Mutating a minibinder against a Herbidospora flavoprotein

The target was a flavoprotein from Herbidospora, modeled with this sequence: MDLYVIVCAAGPVRDLPDLIAEAQSRSWTVQVVATPKAVDFIDVADLERRTGRKVRVDYRHPSEPKPPRADAIVVYPATFNTINKFALGITDTYALGLLAEAPGLGIPVTLVPFVNDALAGRAPYRAAVAALEEEGVRFTAGWQEAFLSVPPDRLSG

The starting binder had this sequence: QRFSLERMRELLAIARREGLSPEQREALHEAFQAQLRLLMAAQRAGEIEVTPEQLEVVREFFEALNRNNNAWGNEDTPEGYARLLARQ

Co-folded model of the target and the binder:
């Protein structure tokens, strides 16, 4: 089964090797998708070695094979920017395009927010979270919670 | 070693304190992750079933840790981005 890990530009990206190892220990094949800003803050070559797959930032070149469909999506870390854009249906990046379609395709989505208190307290953010939860998107406080809350052979709870 | 719910609760109590330095938050994060790795390994091995109490401690820890910590930085604000660059 294919787990898509969407990565935003925030400090917790340094925990990605641990997240990938845990997913693989649970028999997931991991596809990393980075937002354009996140690319500068991850070790792309290391993540490619760990997953055995390209880190994707943009739509595939027409000469490339079609990537496998996601069976589940985890957004880690999920920033205020990405959460609000997802809730609004903005698709100005490859990552947001995947997210925008996922609820309608029945693909489970888990968001792990990393948002400071000032931004988390704003009405637009609270509205975004409420709208996404109503659509069945799950929010967890840490990426480990996403795995612990389901049986070892499943991610979406 | 085995995970300890008592140890996880001790770390949570520390995470809830005010005035933690960035270095203290990093050390706390690492210590809690060590406990989580043990818990996840035990669950994968079928040695335990994760309880609602354990999940609540995990949730509360990360909520507490993230509530007061902009030191890691992120893309969302100019100060957050500057901190993200400084940690690179």
């Amino acid at each position: 089964m294919d787990l898509y890990v969407i990565v935003c530009a925030a400090g917790p990206v340094r925990d990605l090797p641990d997240l990938i190892a845990e997913a693989q220990s649970r028999s997931w094949t991991v596809q990393v998708v980075a937002t354009p800003k996140a690319v500068d803050f991850i070790d792309v070559a290391d993540l490619e070695r760990r997953t055995g797959r390209k880190v994707r930032v943009d739509y595939r070149h027409p000469s490339e094979p079609k990537p496998p469909r996601a069976d589940a999506i985890v957004v880690y870390p999920a920033t205020f920017n990405t959460i609000n854009k997802f809730a609004l249906g903005i698709t100005d990046t490859y990552a947001l395009g995947l997210l925008a379609e996922a609820p309608g395709l029945g693909i489970p989505v888990t968001l792990v927010p990393f948002v400071n208190d000032a931004l988390a307290g704003r009405a637009p953010y609270r509205a975004a979270v409420a709208a996404l939860e109503e659509e069945g998107v799950r929010f967890t406080a840490g990426w480990q919670e996403a795995f612990l809350s389901v049986p070892p052979d499943r991610l979406s709870g | 070693q085995r995970f300890s719910l008592e140890r996880m609760r001790e770390l949570l109590a520390i995470a809830r304190r005010e005035g933690l330095s960035p270095e203290q938050r990093e050390a706390l994060h690492e210590a809690f992750q060590a406990q989580l790795r043990l818990l996840m390994a035990a669950q994968r091995a079928g040695e335990i079933e994760v309880t609602p109490e354990q999940l609540e401690v995990v949730r509360e820890f990360f909520e507490a840790l993230n509530r007061n910590n902009n030191a890691w930085g992120n893309e969302d604000t100019p100060e957050g981005y500057a901190r993200l660059l400084a940690r690179q």

Nothing was measured in an assay, so all structures and effects on binding are a model's predictions.

The first mutant changed binder residues N to A at position 69 and L to K at position 85, and these mutations were predicted to boost binding. A69 gave up a faint contact with target F114, K85 lay against target F41 as the leucine had, and binder N66 gained a hydrogen bond to the target's A141 backbone. Neither mutation could be credited alone. Both entered the template, the best design so far and the parent of each new mutant.

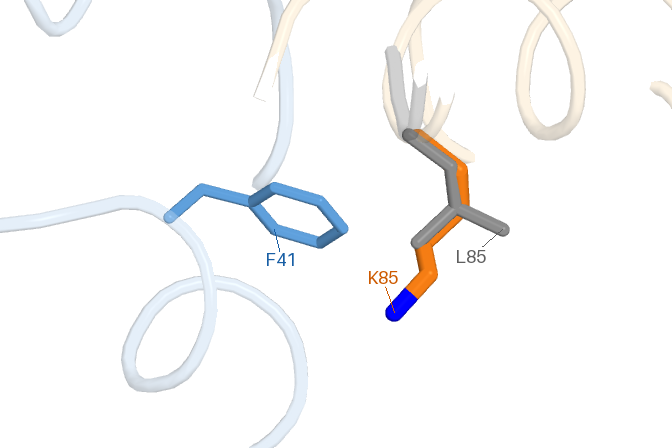
L to K at binder position 85 beside target F41, with the old side chain gray, the new one orange and target residues blue. In every panel, a dashed line is a polar contact in that particular model; the text follows the consensus of the predictions, so the two can differ.

Relative to the template, the mutant with Q to T at position 33 was predicted to bind about the same, and it was not kept. The shorter side chain in helix 2 lost a hydrogen bond to target Q144, while binder N70 gained one to target N116. The bond to Q144 was apparently dispensable or compensated.

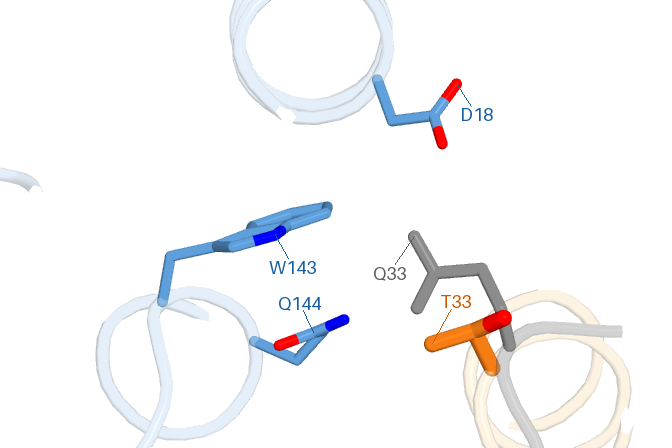
Q to T at position 33, with target D18, W143 and Q144.

E to F at position 63 with N to H at position 70 was predicted to reduce affinity. Neither new ring held a steady contact, whereas E63 had grazed target A141 and N70 had rested on target N116. Binder N66 also lost its bond to A141. These losses may explain the decline, and the template stayed unchanged.

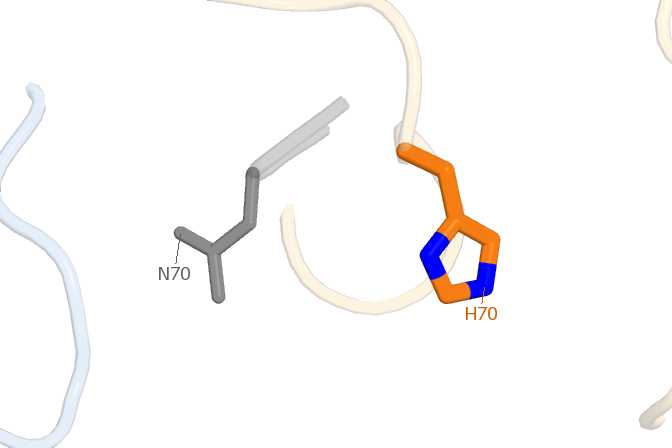
N to H at position 70, with the old binder laid onto the new pose and no target residue near enough to draw.

Modeling suggested that, upon M to P at position 40 and R to K at position 87, the binder lost much affinity. Position 40 no longer reached target W143, and nearby binder Q43 lost its hydrogen bonds to target R26, L148 and V150, though it found one to S149. Proline lacks the backbone NH that a helix needs and plausibly distorted helix 2. K87 removed a like-charge encounter with target R14, but its separate effect was unknown. Both were discarded.

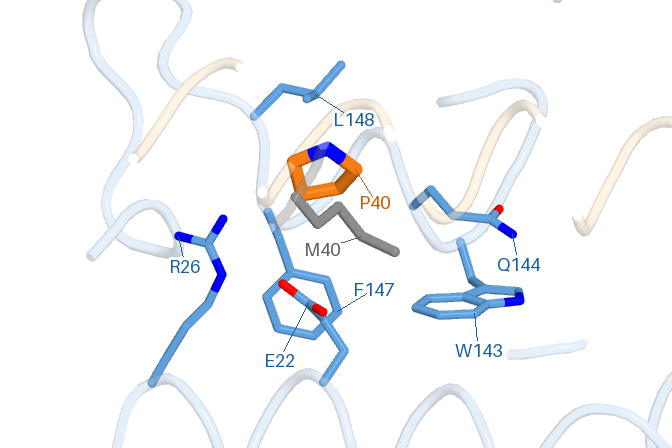
M to P at position 40, with target E22, R26, W143, Q144, F147 and L148.

What R to N at position 37 and M to H at position 40 did, in the model, was reduce binding, so neither was kept. The neutral N37 lost the salt bridge to target D18. H40 gained a hydrogen bond to the target's Q144 backbone but lost W143, and binder Q43 slipped from target V150 and P152. Either mutation could have been responsible.

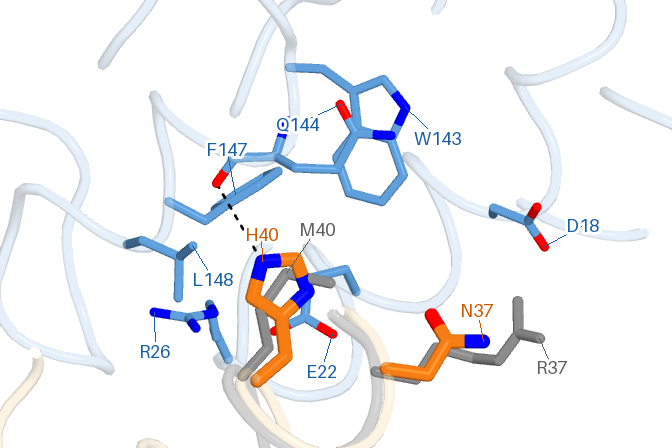
M to H at position 40 and R to N at position 37, with target D18, E22, W143 and Q144 among their neighbors.

The mutant with M to L at position 40 and E to V at position 75 was predicted to bind worse than the template and was set aside. Leucine preserved methionine's contacts, including target W143. V75, in the loop after helix 3, kept a backbone hydrogen bond to target A9 but lost the bond to target T79 and the contact with N81. This pointed to the missing glutamate, without clearing leucine.

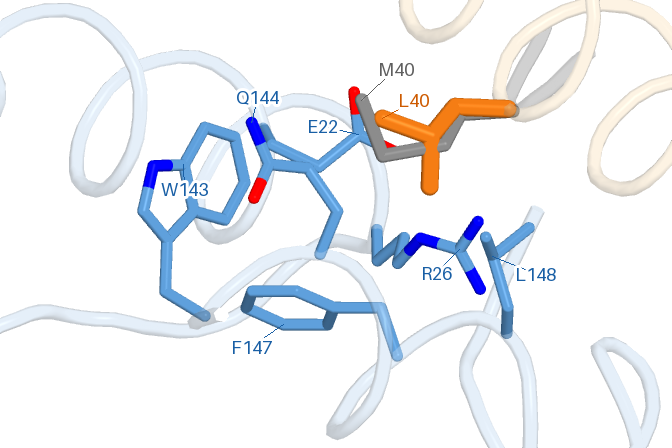
M to L at position 40, with target E22, R26, W143, Q144, F147 and L148.

N to T at position 70 was predicted to roughly preserve affinity, and the template stood. Threonine met target N116 as asparagine had. Since the earlier histidine had not, this loop position may suit small polar side chains.

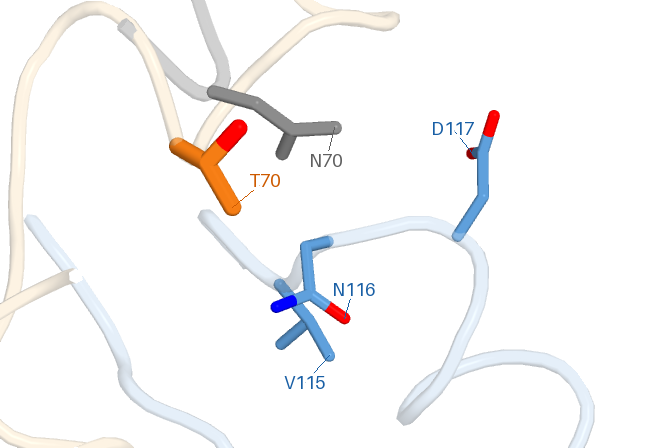
N to T at position 70, with target V115, N116 and D117.

Modeling suggested that, upon N to Y at position 66, the binder gained affinity. Asparagine, in helix 3, had touched target F114 and bonded to the A141 backbone. Tyrosine gave up that bond but spanned target F114 and P12, and binder A69 settled against target V115 and N116. An aromatic ring suits phenylalanine and proline surfaces, which probably outweighed the loss of both that bond and another from binder N74 to the target's F114 backbone. Y66 joined the template.

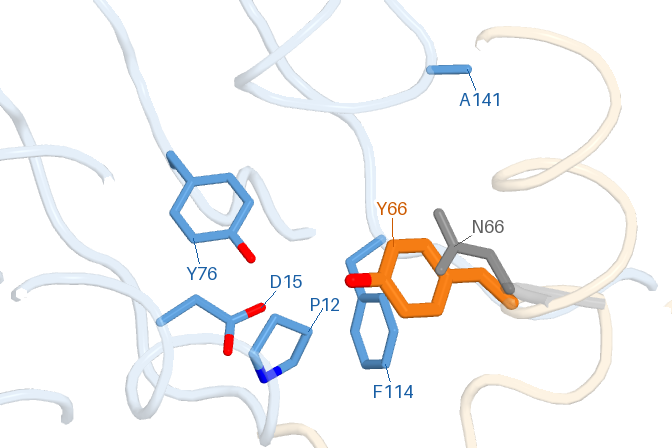
N to Y at position 66, with target P12, D15, Y76, F114 and A141.

The predicted effect of G to P at position 73 and E to D at position 75 was to reduce binding. Backbone hydrogen bonds to target G11 and A9 survived, but D75, like valine before it, lost target T79 and N81. Glutamate's length therefore seemed to matter, since its charge alone did not hold these contacts. Proline may also have strained the loop, and neither mutation was retained.

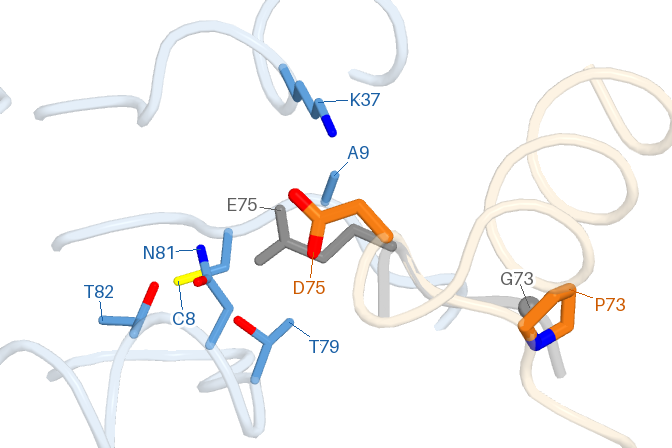
E to D at position 75 and G to P at position 73, with target A9, K37, T79 and N81 among their neighbors.

Relative to the template, the mutant with W to P at position 72 was expected to bind far worse and was rejected. Proline still touched target F114, but binder Y66 lost target P12, and binder A69 and N70 lost their interactions with target N116. Replacing the broad indole with a small, rigid ring may have unsettled the loop and its surroundings.

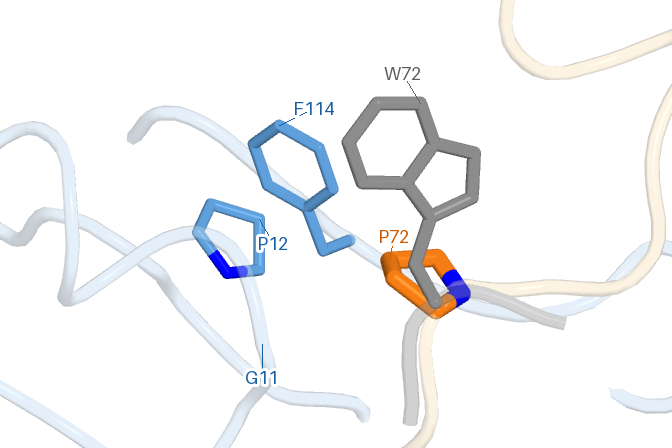
W to P at position 72, with target G11, P12 and F114.

D to N at position 76 was predicted to reduce affinity and was dropped. Aspartate had nestled against target T79, F80 and L119 and hydrogen-bonded to the backbone of F80 and N81, whereas asparagine only grazed the latter pair. Those target residues begin a helix, where exposed NH groups welcome a carboxylate. The two side chains are similar in size, so charge was the likely difference.

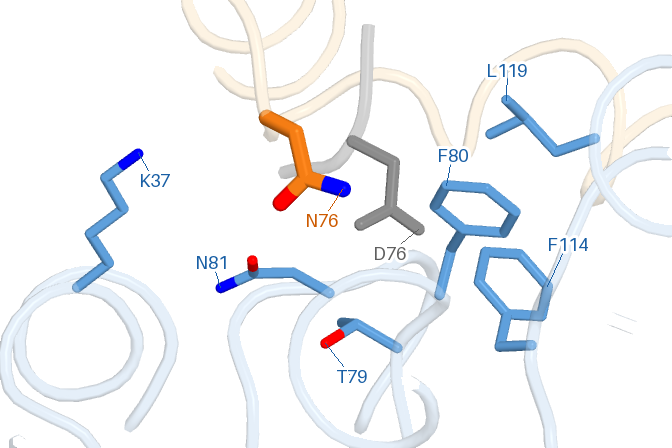
D to N at position 76, with target K37, T79, F80, N81, F114 and L119.

Modeling suggested that, upon W to R at position 72, the binder lost affinity, so tryptophan stayed. Both side chains touched target F114, and the contacts did not explain the decline. Together with the proline result, it hinted at a preference for a large aromatic surface.

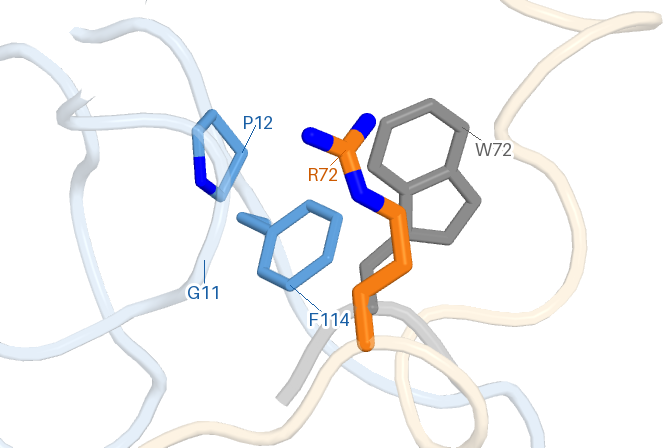
W to R at position 72, with target G11, P12 and F114.

What G to E at position 73 and N to A at position 74 did, by prediction, was weaken binding, and neither was adopted. The backbone bond to target G11 persisted, but A74 kept only target A10 and lost F114. Farther off, binder H29 lost its hydrogen bond to target D15, and binder Y66 left target P12. The smaller side chain or the loss of glycine's flexibility could have been the cause.

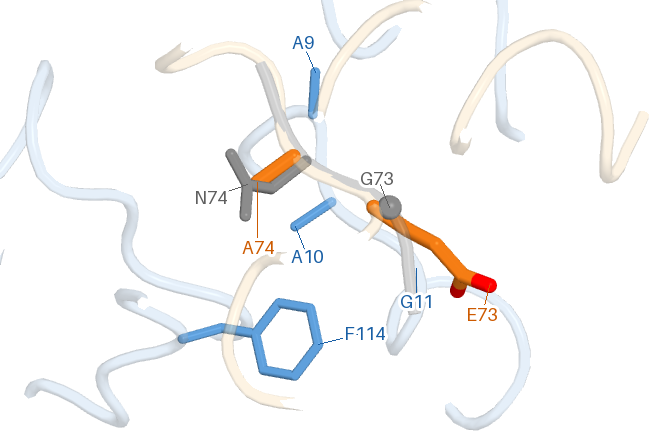
N to A at position 74 and G to E at position 73, with target A9, A10, G11 and F114.

The mutant with R to S at position 37 and D to M at position 76 was computed to bind far worse than the template and was discarded. The salt bridge to target D18 vanished, and the binder shifted on the target. M76, unable to replace a carboxylate at target F80 and N81, lay against target D40 and F41 instead. This agreed with the asparagine result, although both mutations may have contributed.

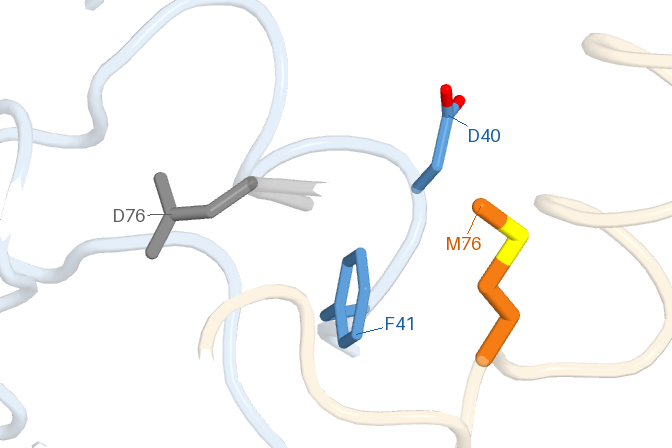
D to M at position 76, with target D40 and F41 and the old binder laid onto the new pose.

R to I at position 67 was predicted to reduce affinity sharply and was not kept. Both residues, in helix 3, merely brushed target D117, so direct contacts did not explain the size of the effect. Arginine may have attracted that aspartate at a distance or supported the helix, since binder R59 lost its packing against target E145 and Y66 moved from target P12 to P113.

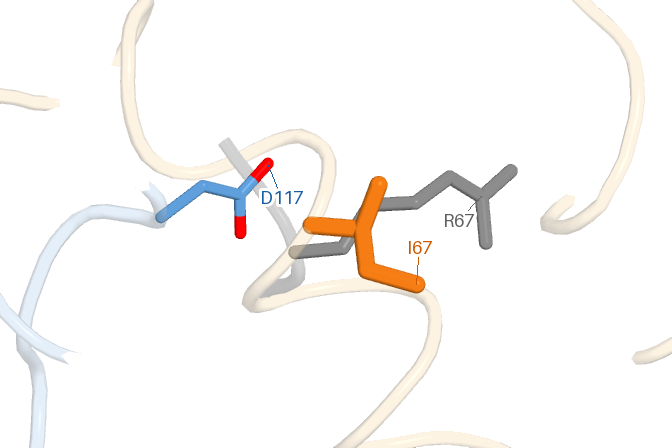
R to I at position 67, with target D117.

Modeling suggested that, upon R to A at position 44 and F to N at position 62, the binder lost much affinity. A44, in helix 2, could not keep the salt bridge to target E22. N62, in helix 3, gained a hydrogen bond to target E145 but lost Q144, and binder Q43 and V50 lost interactions with target L148. Either the missing charge or the missing ring could have dominated, and both mutations were rejected.

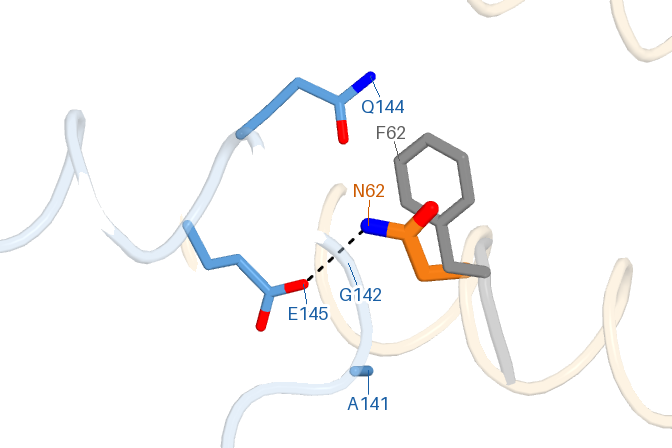
F to N at position 62, with target A141, G142, Q144 and E145.

The best design carried N to Y at position 66, N to A at position 69 and L to K at position 85, and was predicted to bind far better than the start, with a confidently modeled interface. Its sequence was: QRFSLERMRELLAIARREGLSPEQREALHEAFQAQLRLLMAAQRAGEIEVTPEQLEVVREFFEALYRNANAWGNEDTPEGYARLKARQ

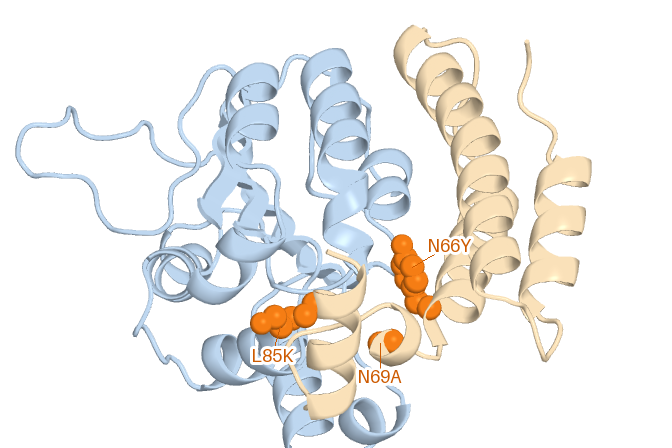
The final complex, with the target pale blue, the binder pale orange and side chains that differ from the start as orange spheres.

For this target, the predictions favored aromatic binder residues around target F114, namely Y66, which also reached P12, and W72. They also favored an acidic loop, with D76 at the target's F80 and N81 backbone and the longer E75 reaching T79. Mutations made in pairs gave less certain support for binder R37 and R44 opposite target D18 and E22, for M40 against W143 and L148, for F62 over A141 and Q144, and for keeping G73 and N74. R67 was favored over isoleucine despite little direct contact, while positions 33 and 70 tolerated threonine. The predictions argued against proline at positions 40, 72 and 73, against shortening or neutralizing the loop's acids, and against giving up salt bridges or aromatic packing.